The starting design was a 117-residue nanobody, modelled against the sporulation protein YqfC from a Clostridiales bacterium. All structures and binding outcomes here are computer predictions, not measurements.

The target sequence: MNKKNDLKKDISDAFEIPKEIVLDMPFISLRGNNEAVVENYKGIIEYSSEKIRINTTIGILKFTGSKLAIKCIDLNNIIIIGCISQMEFL

The starting nanobody: QVQLQESGGGLVQPGGSLRLSCAASGSISDFILMGWYRQAPGKQRELVAAIIGDDHYVYADSVKGRFTISRDNAKNTVYLQMNSLKPEDTAVYYCTAEDKSTLRQYWGQGTQVTVSS

Residues are numbered sequentially along each chain, not by an antibody scheme. The nanobody lay across two stretches of the target. On the first, its CDR1 residue Ile32 rested against the target's Ile44. From CDR3, Glu98 touched target Gly43 and Ile44 and hydrogen bonded to the Ile44 backbone, while Leu103 met target Ile45.

CDR2 bridged to the second stretch. Its Ile52 lay against target Ile44, Tyr47 and Ile70, and its His56 hydrogen bonded to Tyr47 and the backbone of Ile70. The nanobody's framework covered the rest, with Leu47 on target Ile73, Tyr37 on Asp74 and Leu75, and Arg45 and Trp107 on Leu75. Each trial was compared with the best design so far, called the template.

The first trial combined Leu33 to Tyr with Leu103 to Pro, and predicted binding fell sharply. Leu33 had grazed target Ile44 and Ile73, and Leu103 had rested on Ile45, but the variant could not be placed with confidence. Tyrosine adds bulk and proline restricts the backbone, so either might have been responsible.

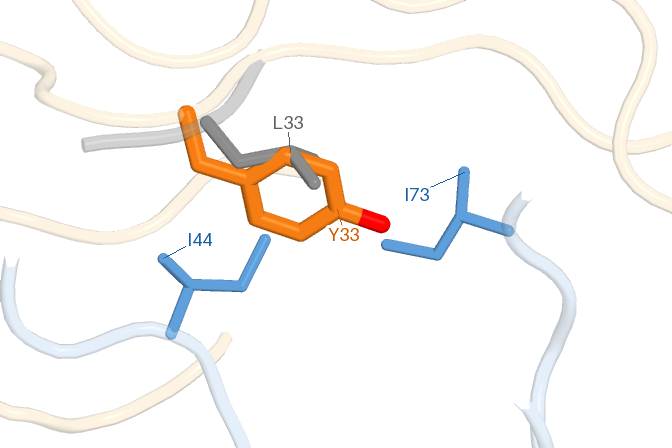
Leu33 to Tyr, overlaid on the template's pose near target Ile44 and Ile73, with the old side chain gray, the new one orange and target residues blue. In every panel, a dashed line is a polar contact in that particular model; the discussion ignores those that don't recur across predictions.

The His56 to Asp mutation greatly reduced predicted affinity and left no reliable pose. Histidine had offered both a ring to lay against target Tyr47 and Ile70 and polar atoms to hydrogen bond with them. Aspartate is shorter and negatively charged, probably a poor substitute in such hydrophobic surroundings.

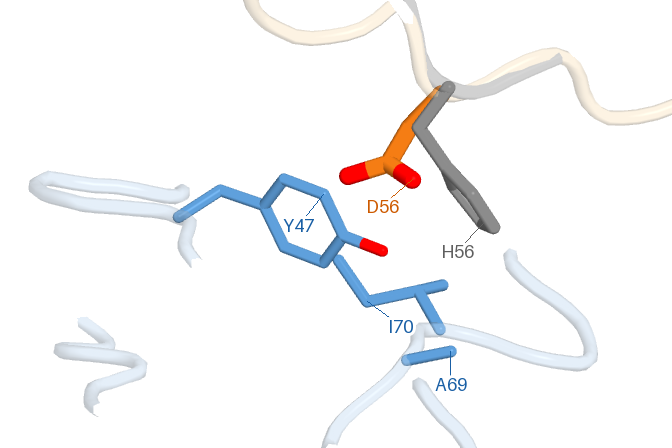
His56 to Asp, overlaid on the template's pose beside target Tyr47, Ala69 and Ile70.

With Leu103 to Val, modelled affinity rose above the template's. The shorter side chain kept the contact with target Ile45 and added one with Gly43, perhaps because it let CDR3 settle more snugly against that strand. Val103 was carried forward.

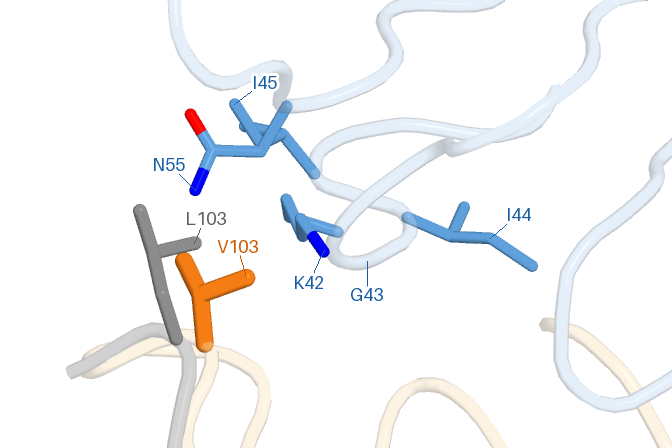
Leu103 to Val beside target Lys42 through Ile45 and Asn55.

For His56 to Thr together with Glu98 to Ile, the prediction was badly impaired binding. In the template, His56 hydrogen bonded to target Tyr47 and the Ile70 backbone, and Glu98 to the Ile44 backbone. Both polar anchors were replaced at once and no dependable pose emerged, so their separate costs could not be judged.

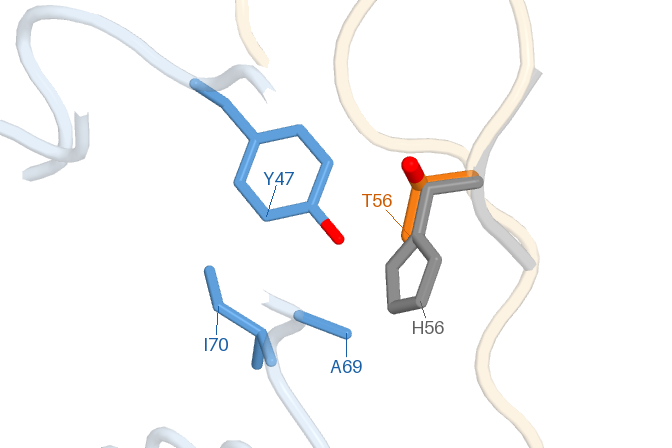
His56 to Thr, overlaid on the template's pose near target Tyr47, Ala69 and Ile70.

When Leu33 to Asp was applied, predicted binding dropped steeply, and the complex could not be modelled with confidence. Leucine only brushed target Ile44 and Ile73, but a charge placed near those greasy side chains would likely shed water without finding a partner. A light contact did not mean a position was free to change.

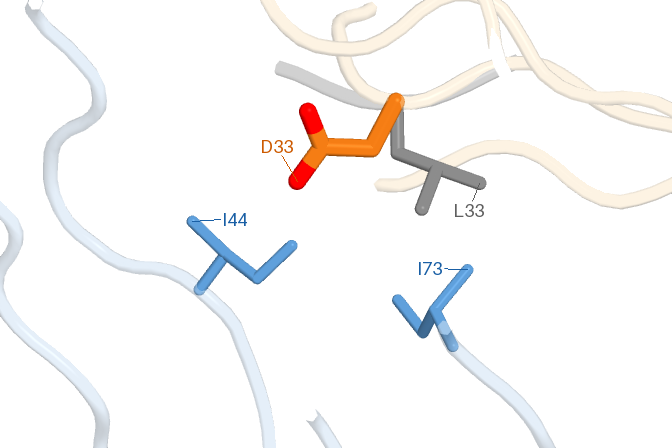
Leu33 to Asp, overlaid on the template's pose with target Ile44 and Ile73.

The Lys100 to Gly mutation enhanced computed affinity. This CDR3 lysine had made no consistent contact, and glycine came only lightly against target Ile44 and Ile45. The larger changes were elsewhere: the binder's Ile32 gained target Glu46, while Val103 left Gly43 and Ile45 for Asn55. Removing a long side chain and freeing the backbone may have let the loop resettle. Gly100 joined the template.

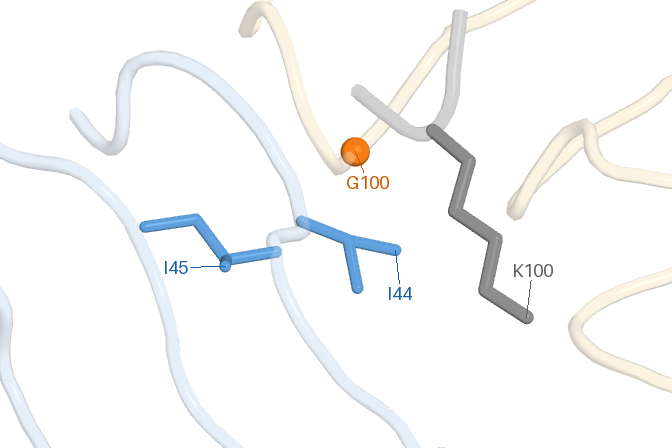
Lys100 to Gly near target Ile44 and Ile45.

Next came Met34 to Leu with Val103 to Gln, and predicted affinity climbed past the template's. Position 34 had no lasting target contact before or after. Valine at 103 had simply rested on target Asn55, whereas glutamine touched both Gly43 and Asn55 and hydrogen bonded to Asn55 and the Ile44 backbone. An amide that can both donate and accept hydrogen bonds suits such partners, making glutamine the likelier contributor, although neither mutation was tested alone. Both were kept.

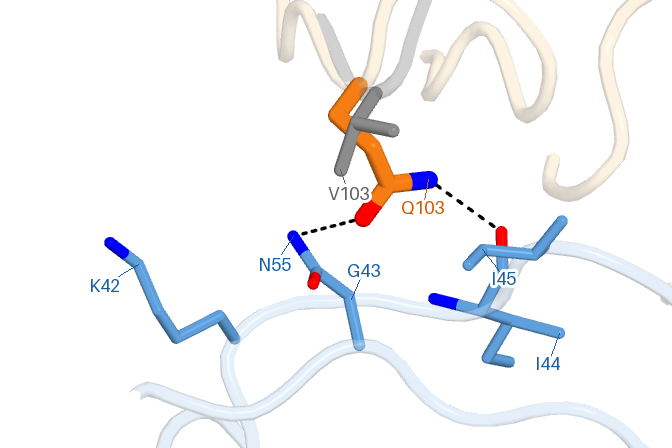
Val103 to Gln among target Lys42 through Ile45 and Asn55.

The model gave Ile32 to Leu much weaker binding. Leucine kept isoleucine's contacts with target Ile44 and Glu46 and even added Ile45, but the binder's Ile52 lost its contact with Ile44. The two side chains are the same size and branch differently, so the shift in shape may have disturbed the packing around Ile44. The contacts alone do not account for so large a loss.

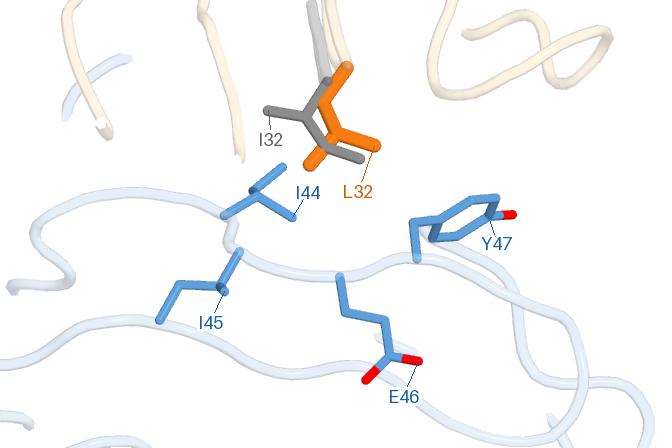
Ile32 to Leu against target Ile44 through Tyr47.

When Leu33 to Ile and Val58 to Leu were made together, predicted binding went far down. Locally, both looked closer fitting. Ile33 pressed on target Ile44, and Leu58 on Ile70 and Ile73, where the old residues had only skimmed the surface. However, the binder's Ile32 lost Glu46, Ile52 lost Ile44, and Gln103 lost its hydrogen bond to the Ile44 backbone. The new packing seems to have come at the expense of the existing fit, through either mutation or both.

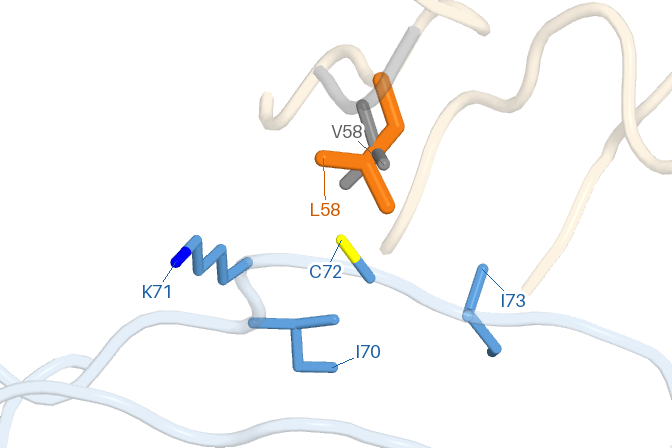
Val58 to Leu alongside target Ile70 through Ile73.

Pairing Leu33 to Thr with Gly100 to Asn reduced modelled affinity severely, and the nanobody shifted on the target. Thr33 now grazed target Ile73, Asp74 and Leu75, having left Ile44, and Asn100 held no consistent contact. The binder's Ile32 came off Glu46, Ile52 off Ile44, and Arg45 off Leu75. Losses that widespread suggest a disturbed seating, which could not be pinned on one mutation.

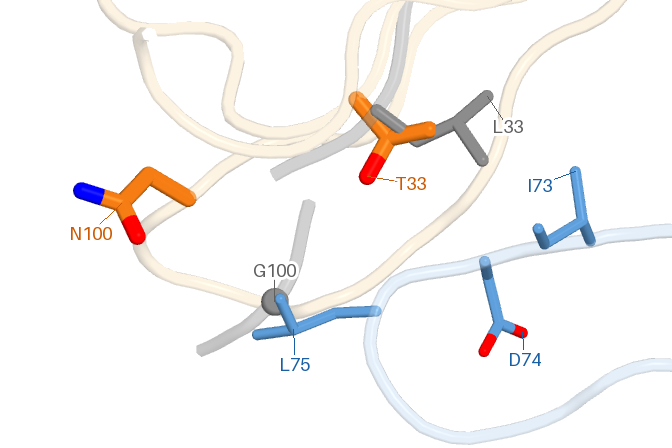
Leu33 to Thr and Gly100 to Asn near target Ile73, Asp74 and Leu75, with the template overlaid on the variant's pose.

With Val58 to Ala, expected affinity sank far below the template's, and no convincing pose was found. This CDR2 valine had lain lightly along the target strand from Ile70 to Ile73. Those faint contacts hardly explain the result, though valine may have filled space there or supported the binder's own strand better than alanine could.

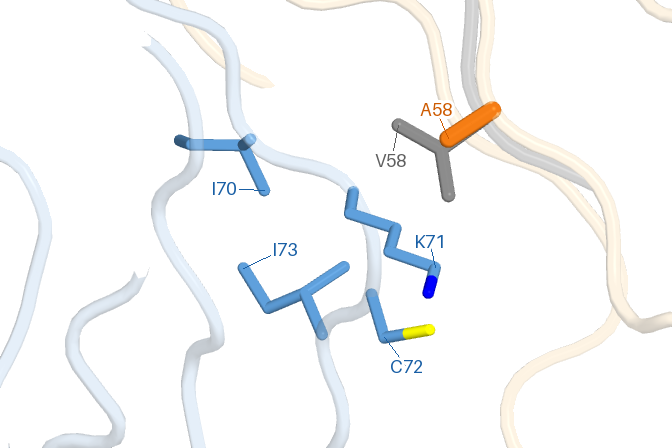
Val58 to Ala, overlaid on the template's pose along target Ile70 through Ile73.

The prediction for His56 to Leu was impaired binding, though less drastically than with aspartate. Leucine lay against target Tyr47 and Ile70, but histidine's hydrogen bonds to Tyr47 and the Ile70 backbone were gone. Hydrophobic bulk was apparently enough to preserve a pose, while histidine supplied both packing and polar pairing.

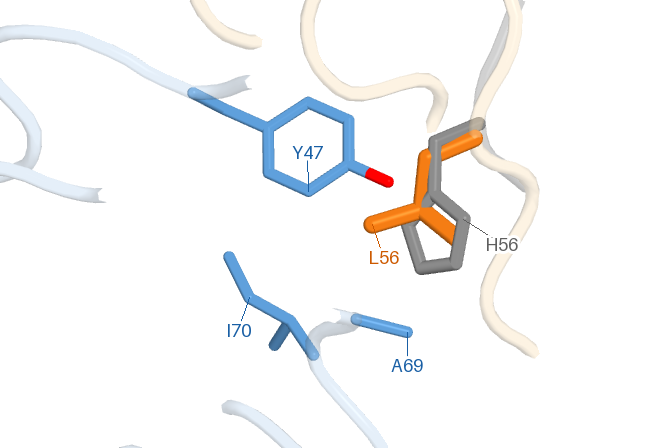
His56 to Leu beside target Tyr47, Ala69 and Ile70.

On changing Ile32 to Phe, computed binding plunged and no trustworthy pose remained. Isoleucine had fitted against target Ile44 and Glu46, where a rigid aromatic ring may have been too large. Together with the leucine result, this suggested that the site needed a particular shape as well as a hydrophobic side chain.

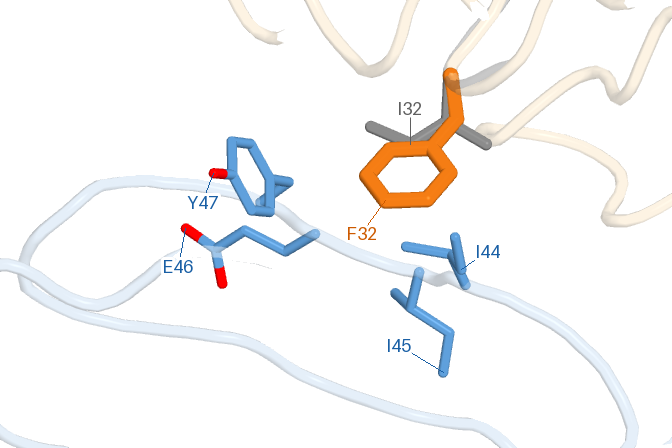
Ile32 to Phe, overlaid on the template's pose at target Ile44 through Tyr47.

Combining Val58 to Ala with Gly100 to Leu cut predicted affinity heavily, again without a reliable pose. The old residues had lightly touched the target's Ile70 strand and its Ile44 and Ile45, respectively. Since Ala58 alone had done the same damage, the trial showed only that Leu100 did not rescue it.

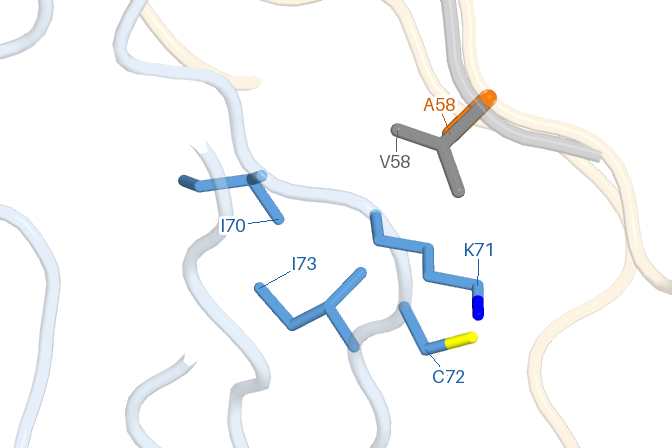
Val58 to Ala, overlaid on the template's pose near target Ile70 through Ile73.

For Ile52 to Thr with Gly100 to Phe, modelled affinity fell well short of the template's, and the binder could not be placed with any certainty. Ile52 had spanned target Ile44, Tyr47 and Ile70, a patch that the smaller, more polar threonine would probably cover poorly. Phenylalanine also added a large ring where glycine had approached Ile44 and Ile45, so either could have been the cause.

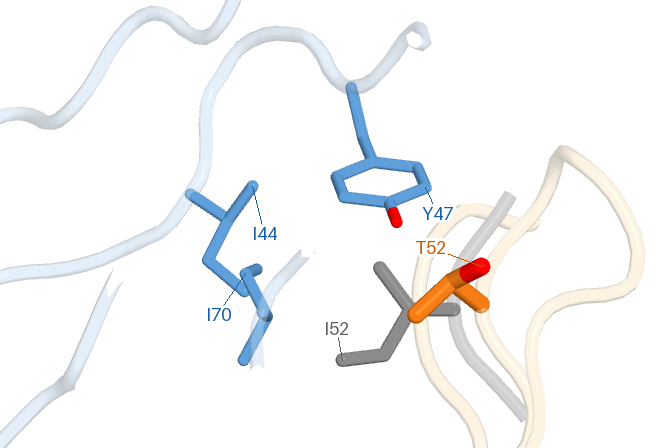
Ile52 to Thr, overlaid on the template's pose among target Ile44, Tyr47 and Ile70.

Gly100 to Arg gave weaker predicted binding. Glycine had brushed target Ile44 and Ile45, while arginine brushed only Ile45. The binder's Glu98 gained packing on Ile44, but Gln103 lost its contact with Asn55 and its hydrogen bonds to Asn55 and the Ile44 backbone. As with the original lysine, a long, charged residue here seemed to affect how the rest of CDR3 sat.

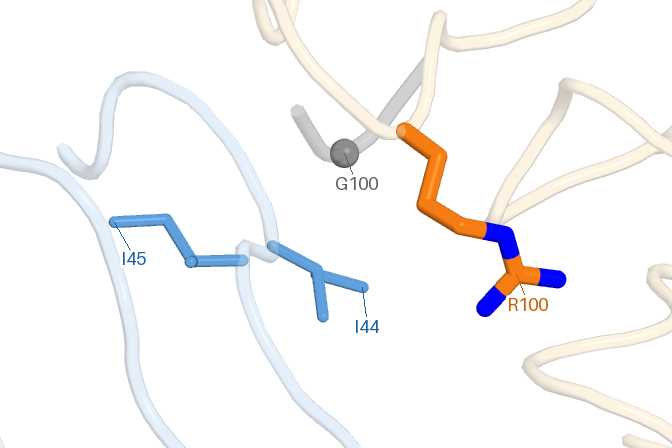
Gly100 to Arg near target Ile44 and Ile45.

The best design overall was the one from the seventh trial, carrying Met34 to Leu, Lys100 to Gly and Leu103 to Gln, the last by way of valine. Its predicted binding was far better than the starting design's, and its interface was modelled with confidence.

Its sequence: QVQLQESGGGLVQPGGSLRLSCAASGSISDFILLGWYRQAPGKQRELVAAIIGDDHYVYADSVKGRFTISRDNAKNTVYLQMNSLKPEDTAVYYCTAEDGSTQRQYWGQGTQVTVSS

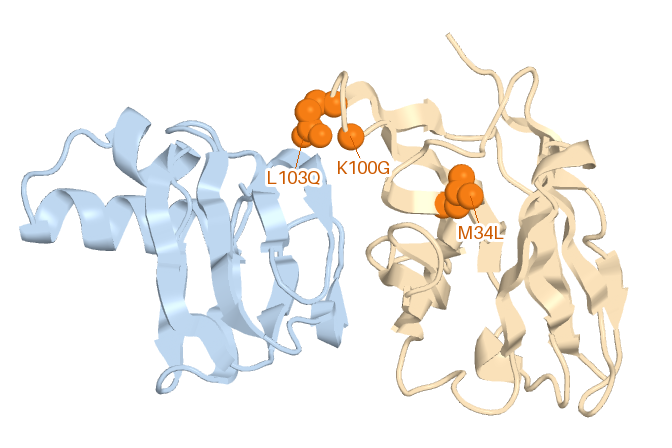
The final complex, with the target pale blue, the binder pale orange and side chains that differ from the start shown as orange spheres.

Against this target, the predictions favor closely fitted hydrophobic side chains over the target's Ile44, Tyr47 and Ile70, supplied here by the binder's Ile32 and Ile52. They favor hydrogen bonding around that patch, from His56 to target Tyr47 and the Ile70 backbone, from Glu98 to the Ile44 backbone, and from Gln103 to that backbone and Asn55. Framework residues Tyr37, Arg45, Leu47 and Trp107 covered target Ile73 through Leu75, but were never varied.

The predictions also favor keeping Leu33 and Val58, despite their light contacts, and glycine over lysine or arginine at 100. They argue against a negative charge at 33 or 56, giving up histidine's hydrogen bonds, shrinking 58, and enlarging or reshaping 32. A new contact is best judged by whether the neighboring ones survive it.